Target: TnsA endonuclease N-terminal domain-containing protein, from *Pseudomonas*

Target sequence: MTLLYSRKNDTPVACANVLQAEQCIYLEYRKDVIAYECRPPTLCRGTTVFNADFLVHLKTGSRVYYKVLSPRFREMPDAQQAMNAVETMLLDSGYFFHWIEHAQLPNSIITQNLQYLYHHSLAGSESSAQRVCQLVSDVQPNRTDLKTLIDMDVATSDICYAIFQGHLSVNLNQKLTLSTHIWRQS

Starting binder, a 65-residue minibinder: MSKEEKIAKELTKIYKKEIKEFDKLSKKEKKERVKLYKEAEPYLSGELLLFVRSFIREENILEKS

A model of the two together, with the target as the first chain:
């Protein structure tokens, strides 16, 4: 069991392992997610049992059960039959749900970038992030990089907060470096 | 609040303090601290492992000029 502090829930969440904690960090990053439950209570109907990975609360007001399928789950015998039984139970119960293919998860580069940004953002603040955003706009509105901000003595925790919360943007598909371009999201 | 929630909140406060103290370290001091974290990493699990990895990654970021 891995305990991860959730900023959106303002409480620690109990994850089954490190991989699930990384998935929670992605939920923390998504702008459309306002809160989530990790490992929600089991749903049962007759002989059908469903253990979702998350119950996600969206900004739309929808609550959606998420299940991350194991790699190559759909290649296994009877996979479609098992999914149909669960889908029937969920539909009949009025629940929204989403199956997540393993390939739909963020790749390792994105995951490692987000894990770094999230943990360091815990020491950042909204007010400090707004100051960082103003610096980006004032100095080099379209050409600022991480080195420039660090050379200006901006705390990395505030930079990470601003990026993680979406005030500043970076290319998450590439490893973060001192040369990483940072721009303000308009 | 449960005992686990109280403990995790206290750990979060400790992590926030360590981040702030780490940010104050010189580049040389950060490298020395991260060397210790790299030596400890194989023996860690759970949230502490994730937290320690975040500092190792920061040092990798800062190492490139």
């Amino acid at each position: 069991m891995t305990l991860l502090y959730s900023r959106k829930n303002d409480t620690p969440v109990a994850c089954a392992n490190v991989l699930q904690a990384e998935q929670c960090i992605y939920l923390e990053y998504r702008k459309d997610v306002i809160a989530y439950e990790c490992r929600p209570p089991t749903l049962c109907r007759g002989t059908t049992v469903f253990n979702a990975d998350f119950l996600v609360h969206l900004k739309t007001g929808s609550r959606v059960y998420y299940k991350v399928l194991s790699p190559r789950f759909r290649e296994m015998p009877d996979a479609q039959q098992a999914m149909n039984a669960v889908e029937t139970m969920l539909l009949d119960s009025g629940y929204f749900f989403h199956w997540i293919e393993h390939a739909q998860l963020p790749n390792s580069i994105i995951t490692q970038n987000l894990q770094y940004l999230y943990h360091h953002s815990l020491a950042g603040s909204e007010s400090s992030a707004q100051r960082v955003c103003q610096l980006v706009s004032d100095v080099q509105p379209n050409r600022t990089d991480l080195k420039t901000l660090i050379d200006m003595d901006v705390a990395t925790s505030d930079i990470c907060y601003a990026i993680f919360q979406g005030h500043l943007s970076v290319n998450l598909n590439q490893k973060l470096t001192l040369s990483t371009h940072i721009w303000r999201q308009s | 609040m449960s005992k686990e929630e109280k403990i995790a909140k206290e750990l979060t406060k400790i992590y926030k303090k360590e981040i702030k103290e780490f940010d104050k370290l010189s580049k040389k001091e950060k490298k020395e601290r991260v060397k210790l974290y790299k030596e400890a990493e194989p023996y860690l699990s759970g949230e502490l492992l994730l937290f320690v990895r975040s500092f190792i990654r920061e040092e990798n970021i800062l190492e490139k000029s």

Every structure and every binding effect described here was computed, not measured, so whether any of these designs really binds is unknown.

## Candidate 1: R57G

The change R57G, in the binder's helix 3, was predicted to be very harmful, and the starting design remained the running best. R57 had lain against Q112 and Y116 on a target helix. With G57 the model gave no dependable placement of the binder, so there were no new contacts to compare. Glycine has no side chain, so the likely loss is everything arginine's long, charged chain offered to those two residues.

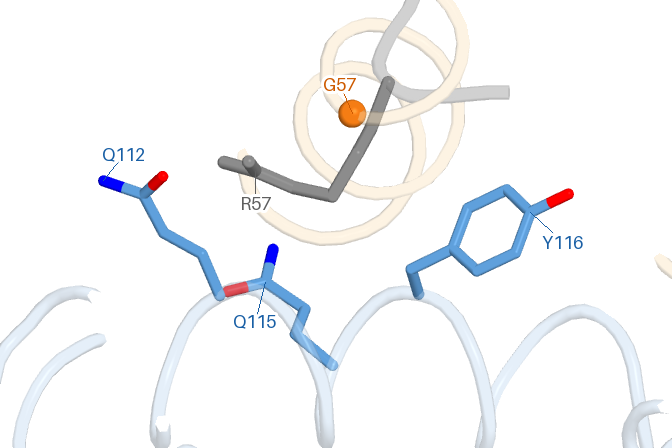
Close-up of R57G, with the old side chain in gray, the new one in orange, and target residues Q112, Q115 and Y116 in blue. Only one of the repeated predictions is pictured each time, with dashes for its possible hydrogen bonds; the discussion ignores those that don't recur across predictions.

## Candidate 2: I61A

I61A, near the end of helix 3, was expected to hurt badly, and the running best did not change. I61 had touched Y116 on the target's helix as well as L176 and T177 in a nearby loop. A61 left the model without a reliable binding pose. Alanine is nonpolar too, but much smaller, so it probably could not fill the space isoleucine had occupied between helix and loop.

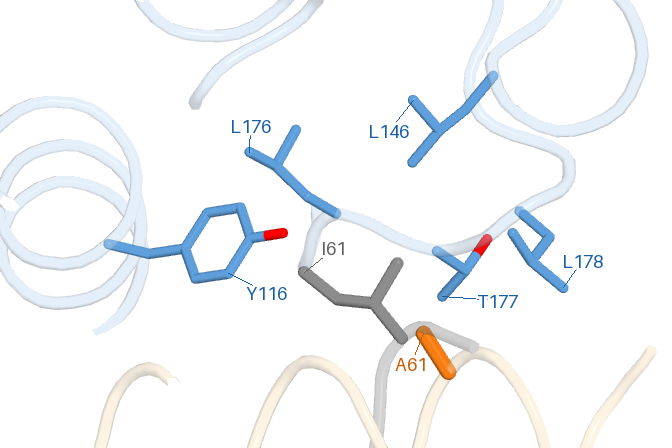
Close-up of I61A beside target residues Y116, L146, L176, T177 and L178.

## Candidate 3: A8K and L50Q

This candidate joined A8K in helix 1 to L50Q in helix 3, and it ranked far worse than the running best, which was kept. A8 had rested against the target's L3 and P12. L50 had met V18 with its side chain, while its backbone hydrogen-bonded to Q115. The model could not place the new pair convincingly. Both changes put a polar or charged side chain where a nonpolar one had faced nonpolar target residues, a plausible reason for the result, but the two were never separated.

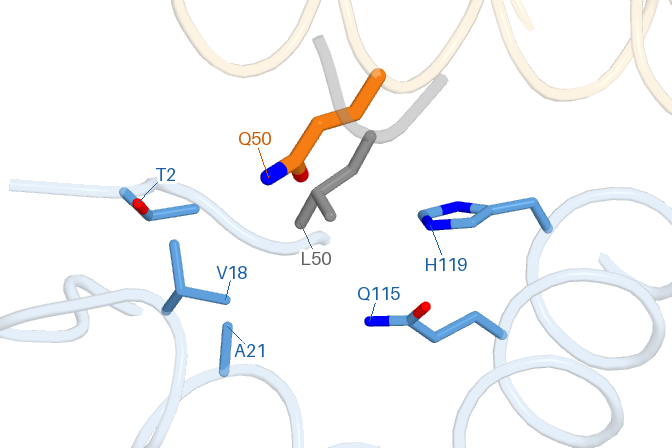
Close-up of L50Q, with target residues T2, V18, A21, Q115 and H119.

## Candidate 4: I19V and F55M

I19V in helix 1 and F55M in helix 3 were tried together, and the modelled interaction got stronger. Both changes were carried forward into a new running best. V19 kept I19's contacts with H120 and A123, and M55 still touched H120 as F55 had. Around them, F22 gained a contact with H120, and the S54 side chain now hydrogen-bonded to the backbone of Q115. In exchange, the S54 backbone lost its hydrogen bond to H120, and D23 lost one to T156. Each new side chain was still nonpolar, which may be why the local contacts survived. Which change brought the gain is unknown.

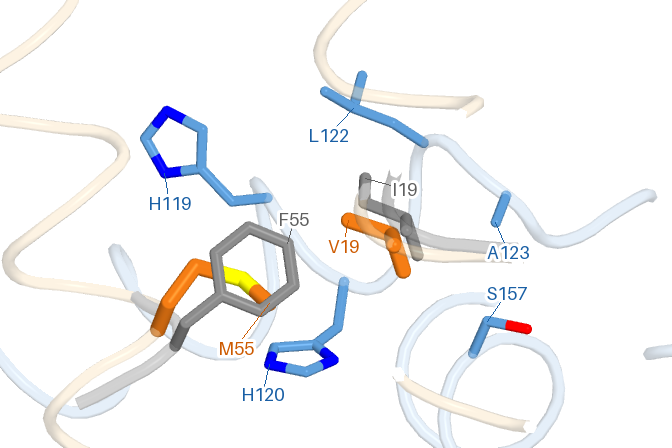
Close-up of I19V and F55M around target residues H119, H120, L122, A123 and S157.

## Candidate 5: E58F

E58F, in helix 3, ranked worse, and the running best stayed in place. E58 had both hydrogen-bonded to Y116 and lain against it. F58 made only slight contact with that tyrosine. Nearby, the S54 side chain lost its hydrogen bonds to H119 and to the backbone of Q115, although its own backbone regained one to H120. The likely cost was a polar interaction given up for an aromatic ring that, in this pose, found little to rest against.

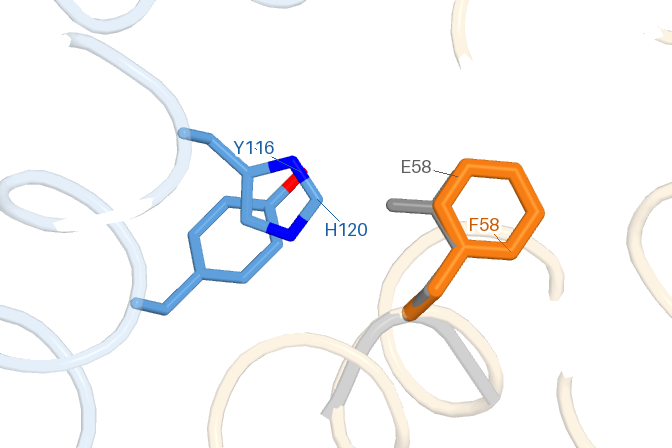
Close-up of E58F near target residues Y116 and H120.

## Candidate 6: K30R

K30R, in the binder's helix 2, was predicted to be very harmful, so the running best was retained. K30 had no steady contact with the target, and the arginine version produced no trustworthy pose. Lysine and arginine are both long and positively charged, and the contacts offer no explanation for so large an effect.

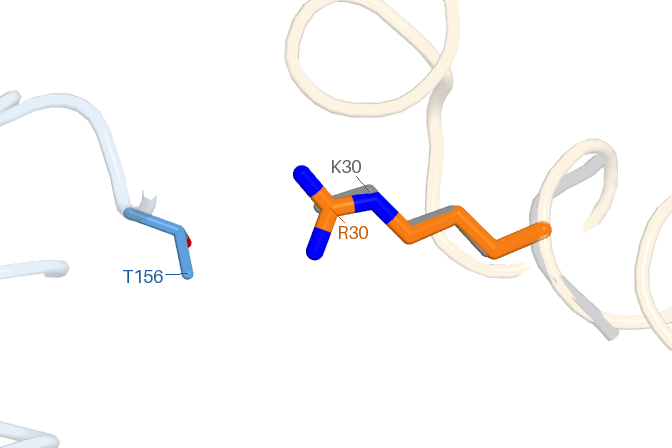
Close-up of K30R, with the variant laid onto the earlier design's pose near target residue T156.

## Candidate 7: E47N and K64R

E47N in helix 3 came with K64R in the loop near the binder's end, and together they were expected to hurt badly. The running best was unchanged. Locally, little seemed to be missing: E47 had touched L3, while N47 reached T2 and L3 and hydrogen-bonded to the backbone of L3. R64 kept K64's contact with T177. The S54 side chain did lose its hydrogen bond to the backbone of Q115, but these contacts do not account for the size of the drop, nor do they show which change caused it.

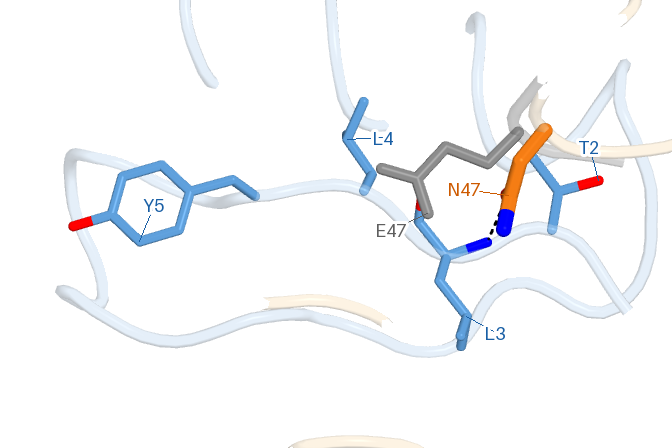
Close-up of E47N beside target residues T2, L3, L4 and Y5.

## Candidate 8: I61V

I61V ranked worse, and the running best held. In that design I61 touched Y116, L146, T177 and L178. V61 kept Y116 and gained L176, along with a backbone-to-backbone hydrogen bond with L178, but its contacts with L146 and T177 were gone. Valine is nonpolar like isoleucine but slightly smaller, so reduced reach is a reasonable inference. The fall was less severe than the one seen with the still smaller A61 in the starting design.

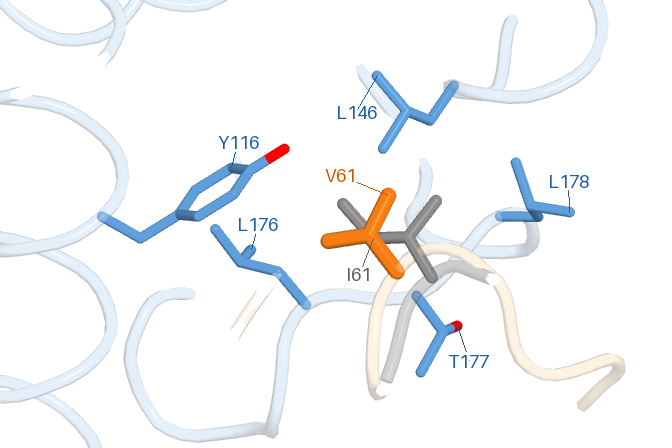
Close-up of I61V with target residues Y116, L146, L176, T177 and L178.

## Candidate 9: Y15N

Y15N, in helix 1, was predicted to be very harmful, and the running best carried on unaltered. Y15 had made only marginal contact with L122, and N15 had no lasting contact at all. Elsewhere V19 lost H120, while D23 gained a hydrogen bond to T156. Losing an aromatic ring may matter here, but such a slight contact does not by itself explain so large a decline.

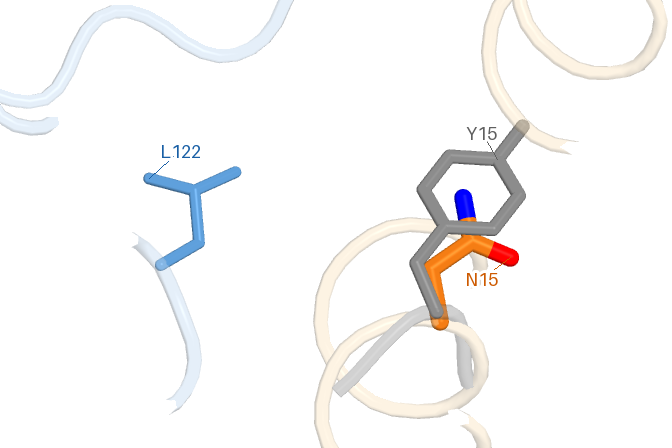
Close-up of Y15N near target residue L122.

## Candidate 10: S54N

S54N, in the middle of helix 3, ranked far worse, leaving the running best as it was. S54 had been busy for its size, touching H119 and hydrogen-bonding both to that histidine and to the backbone of Q115. With N54 the model found no pose it could support. Asparagine can also form hydrogen bonds, so its greater bulk in a close-fitting spot is the likelier problem.

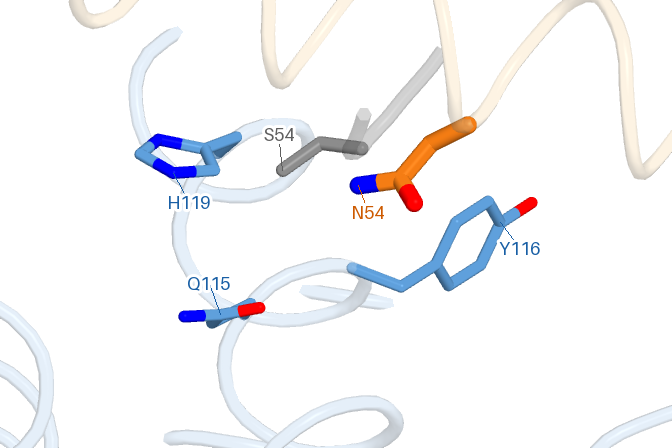
Close-up of S54N with target residues Q115, Y116 and H119.

## Candidate 11: M55N

M55N was expected to hurt badly, and M55 stayed in the running best. M55 had lain against H120, and N55 yielded no credible pose. Asparagine's side chain is mostly a polar amide, which probably makes it a poor substitute for methionine's nonpolar contact with the histidine.

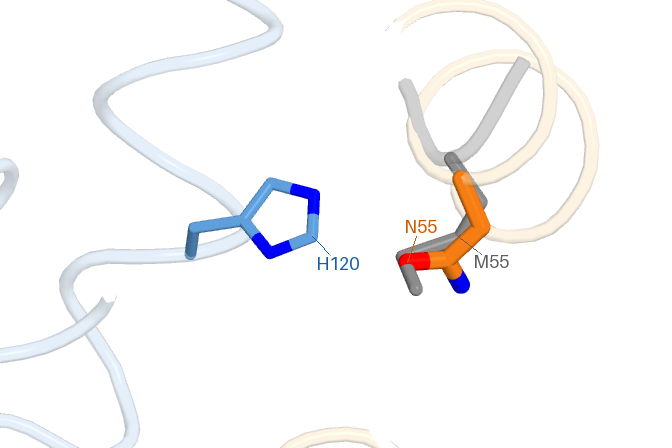
Close-up of M55N beside target residue H120.

## Candidate 12: F51R

F51R, also in helix 3, was predicted to be very harmful, and the running best kept its phenylalanine. F51 had rested on H119. Once it became R51, the modelled complex lost any well-defined arrangement. A flat aromatic ring had given way to a flexible, positively charged chain, which is likely a poor match for a spot that had been filled by nonpolar surface.

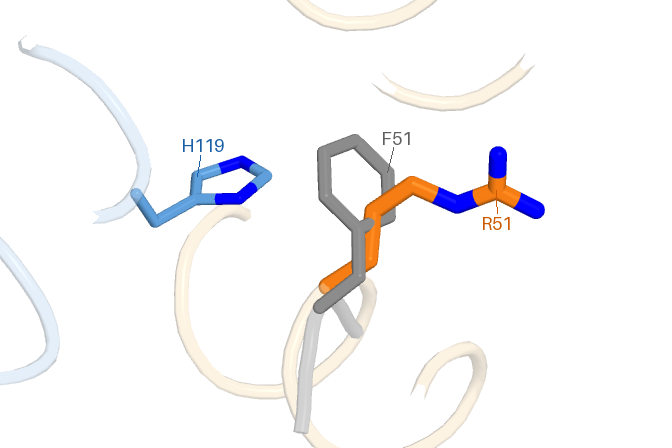
Close-up of F51R near target residue H119.

## Candidate 13: M55T

M55T ranked better and was carried forward, so T55 joined V19 in the running best. T55 kept the contact with H120 and added a hydrogen bond to it. The binder also shifted on the target: Y15 now touched H119 and hydrogen-bonded to it, while V19 lost H120 and K9 lost Y5. Threonine combines a methyl group with a hydroxyl, so it could plausibly offer H120 both kinds of contact, though the shift may have contributed as well.

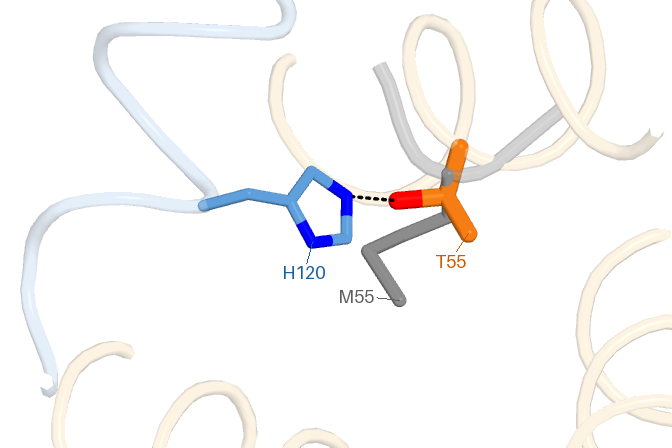
Close-up of M55T with target residue H120.

## Candidate 14: E58F

E58F was tried again, now alongside T55, and the modelled interaction got stronger. F58 entered the running best. In this pose E58 had touched only Y116, whereas F58 reached Q112, N113, Y116, K175 and L176. The backbone of R57 gained a hydrogen bond to K175, although R57 also lost one to Q115. The same phenylalanine had found little contact when residue 55 was methionine, so its value seems to depend on how the binder sits. Here its large aromatic surface apparently had a place to go.

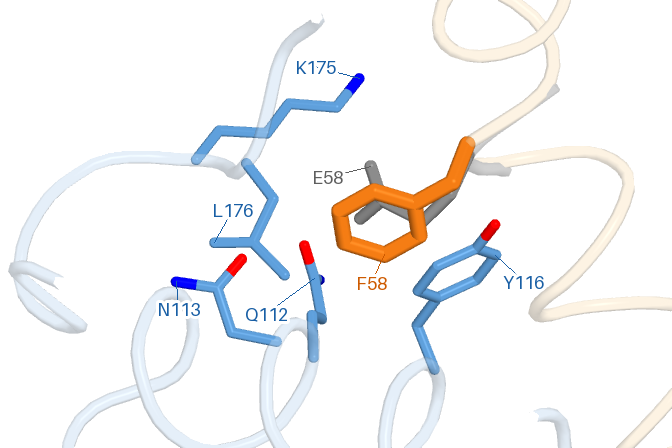
Close-up of E58F among target residues Q112, N113, Y116, K175 and L176.

## Candidate 15: Y15L and T55K

Y15L in helix 1 and T55K in helix 3 were expected to hurt badly as a pair, and neither was kept. Y15 had touched Y5, H119 and L122 and hydrogen-bonded to H119. L15 retained only faint contact with H119 and L122. K55, by contrast, still touched H120 and hydrogen-bonded to it. The visible loss therefore lies mostly at position 15, where leucine has neither the ring nor the hydroxyl of tyrosine, but the pair does not show how much each change contributed.

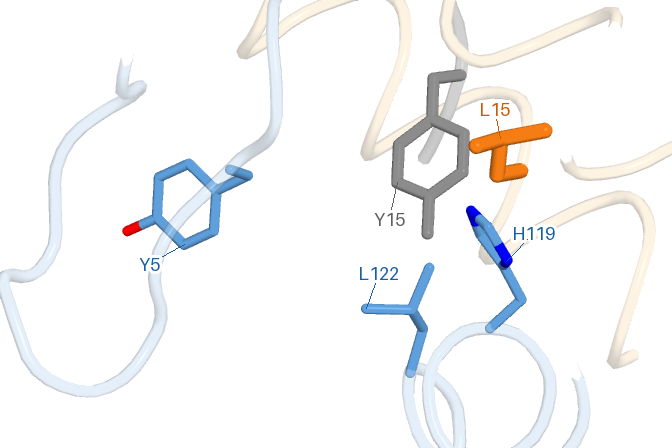
Close-up of Y15L, with target residues Y5, H119 and L122.

## Candidate 16: F58L and I61L

F58L and I61L, both in helix 3, together ranked far worse, and the running best was left alone. L58 kept Y116 and L176 but lost Q112, N113 and K175. L61 gave up Y116 and L146 and touched K175 instead. Both replacements were nonpolar, so the shape and size of the side chains probably mattered as well as their greasiness. The effects of the two were not separated.

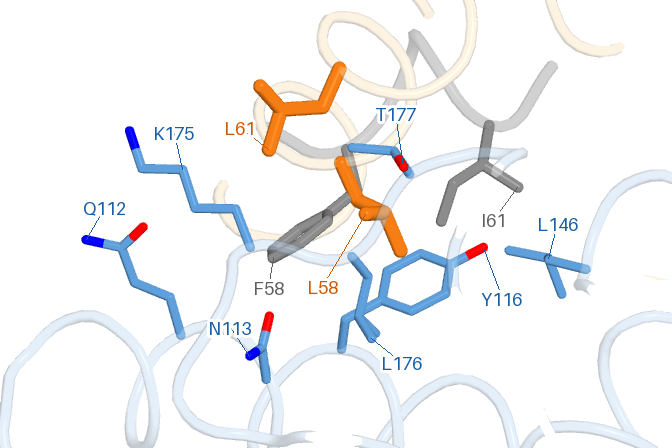
Close-up of F58L and I61L around target residues Q112, N113, Y116, L146, K175, L176 and T177.

## Candidate 17: Y15N and L50N

Y15N in helix 1 and L50N in helix 3 were predicted to be very harmful together, and the running best survived intact. N15 lost all the steady contacts Y15 had made with Y5, H119 and L122. N50 left V18 and touched H119 instead. A polar amide is a likely poor fit where leucine had met valine, but the share owed to each change is unresolved.

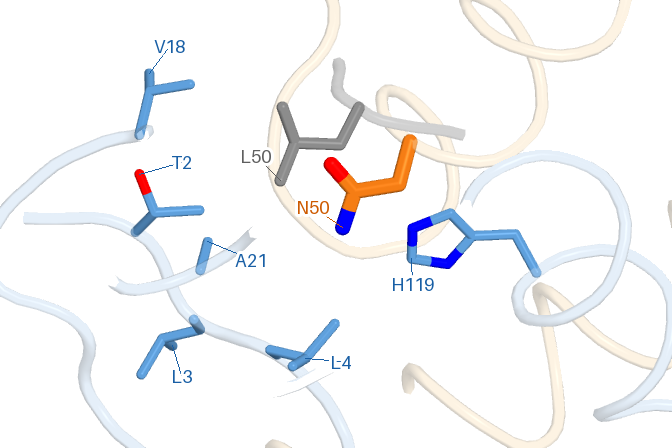
Close-up of L50N with target residues T2, L3, L4, V18, A21 and H119.

## The best design

The overall best was the design reached with candidate 14. It differs from the start by I19V, F55T and E58F, and is predicted to bind far better than the starting design.

Best binder: MSKEEKIAKELTKIYKKEVKEFDKLSKKEKKERVKLYKEAEPYLSGELLLFVRSTIRFENILEKS

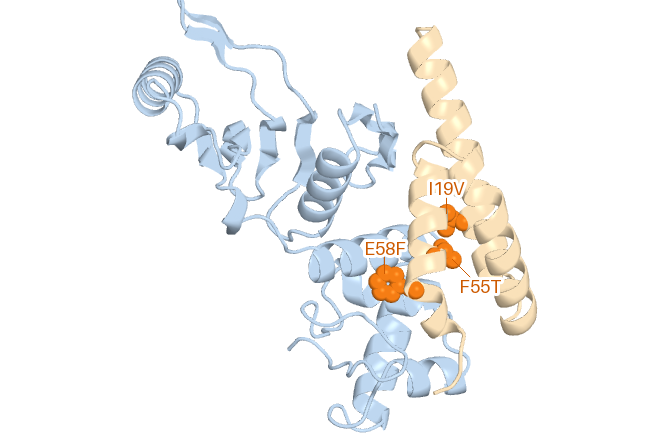
The whole final complex, with the target in pale blue, the binder in pale orange, and the side chains that differ from the start as orange spheres.

## What this target wants from a binder

The predictions favor a binder whose helix 3 lies along the target's H119, H120 and Y116 and reaches the loop at K175 and L176, with helix 1 covering L3, Y5 and L122.

On helix 3, position 51 favors an aromatic ring over a charged chain, and position 54 favors small serine over asparagine. Position 55 did best with threonine, which can both touch H120 and hydrogen-bond to it; asparagine was predicted to be harmful. Position 57 needs a real side chain, with arginine the one that worked. Position 58 rewards phenylalanine, but only in the pose that came with T55. Position 61 favors isoleucine over smaller alanine or valine, and leucine also fared badly there, though only alongside F58L.

On helix 1, tyrosine is the safest choice at position 15: asparagine alone was predicted to hurt, and leucine failed in a pair. Nonpolar residues look preferable at positions 8 and 50, but their polar replacements were tested only in combinations.

The main things to avoid are polar or charged side chains in place of nonpolar contacts, and trimming side chains that bridge helix and loop. K30R adds a caution: even a conservative change away from the interface can be predicted to be harmful for reasons the contacts do not reveal.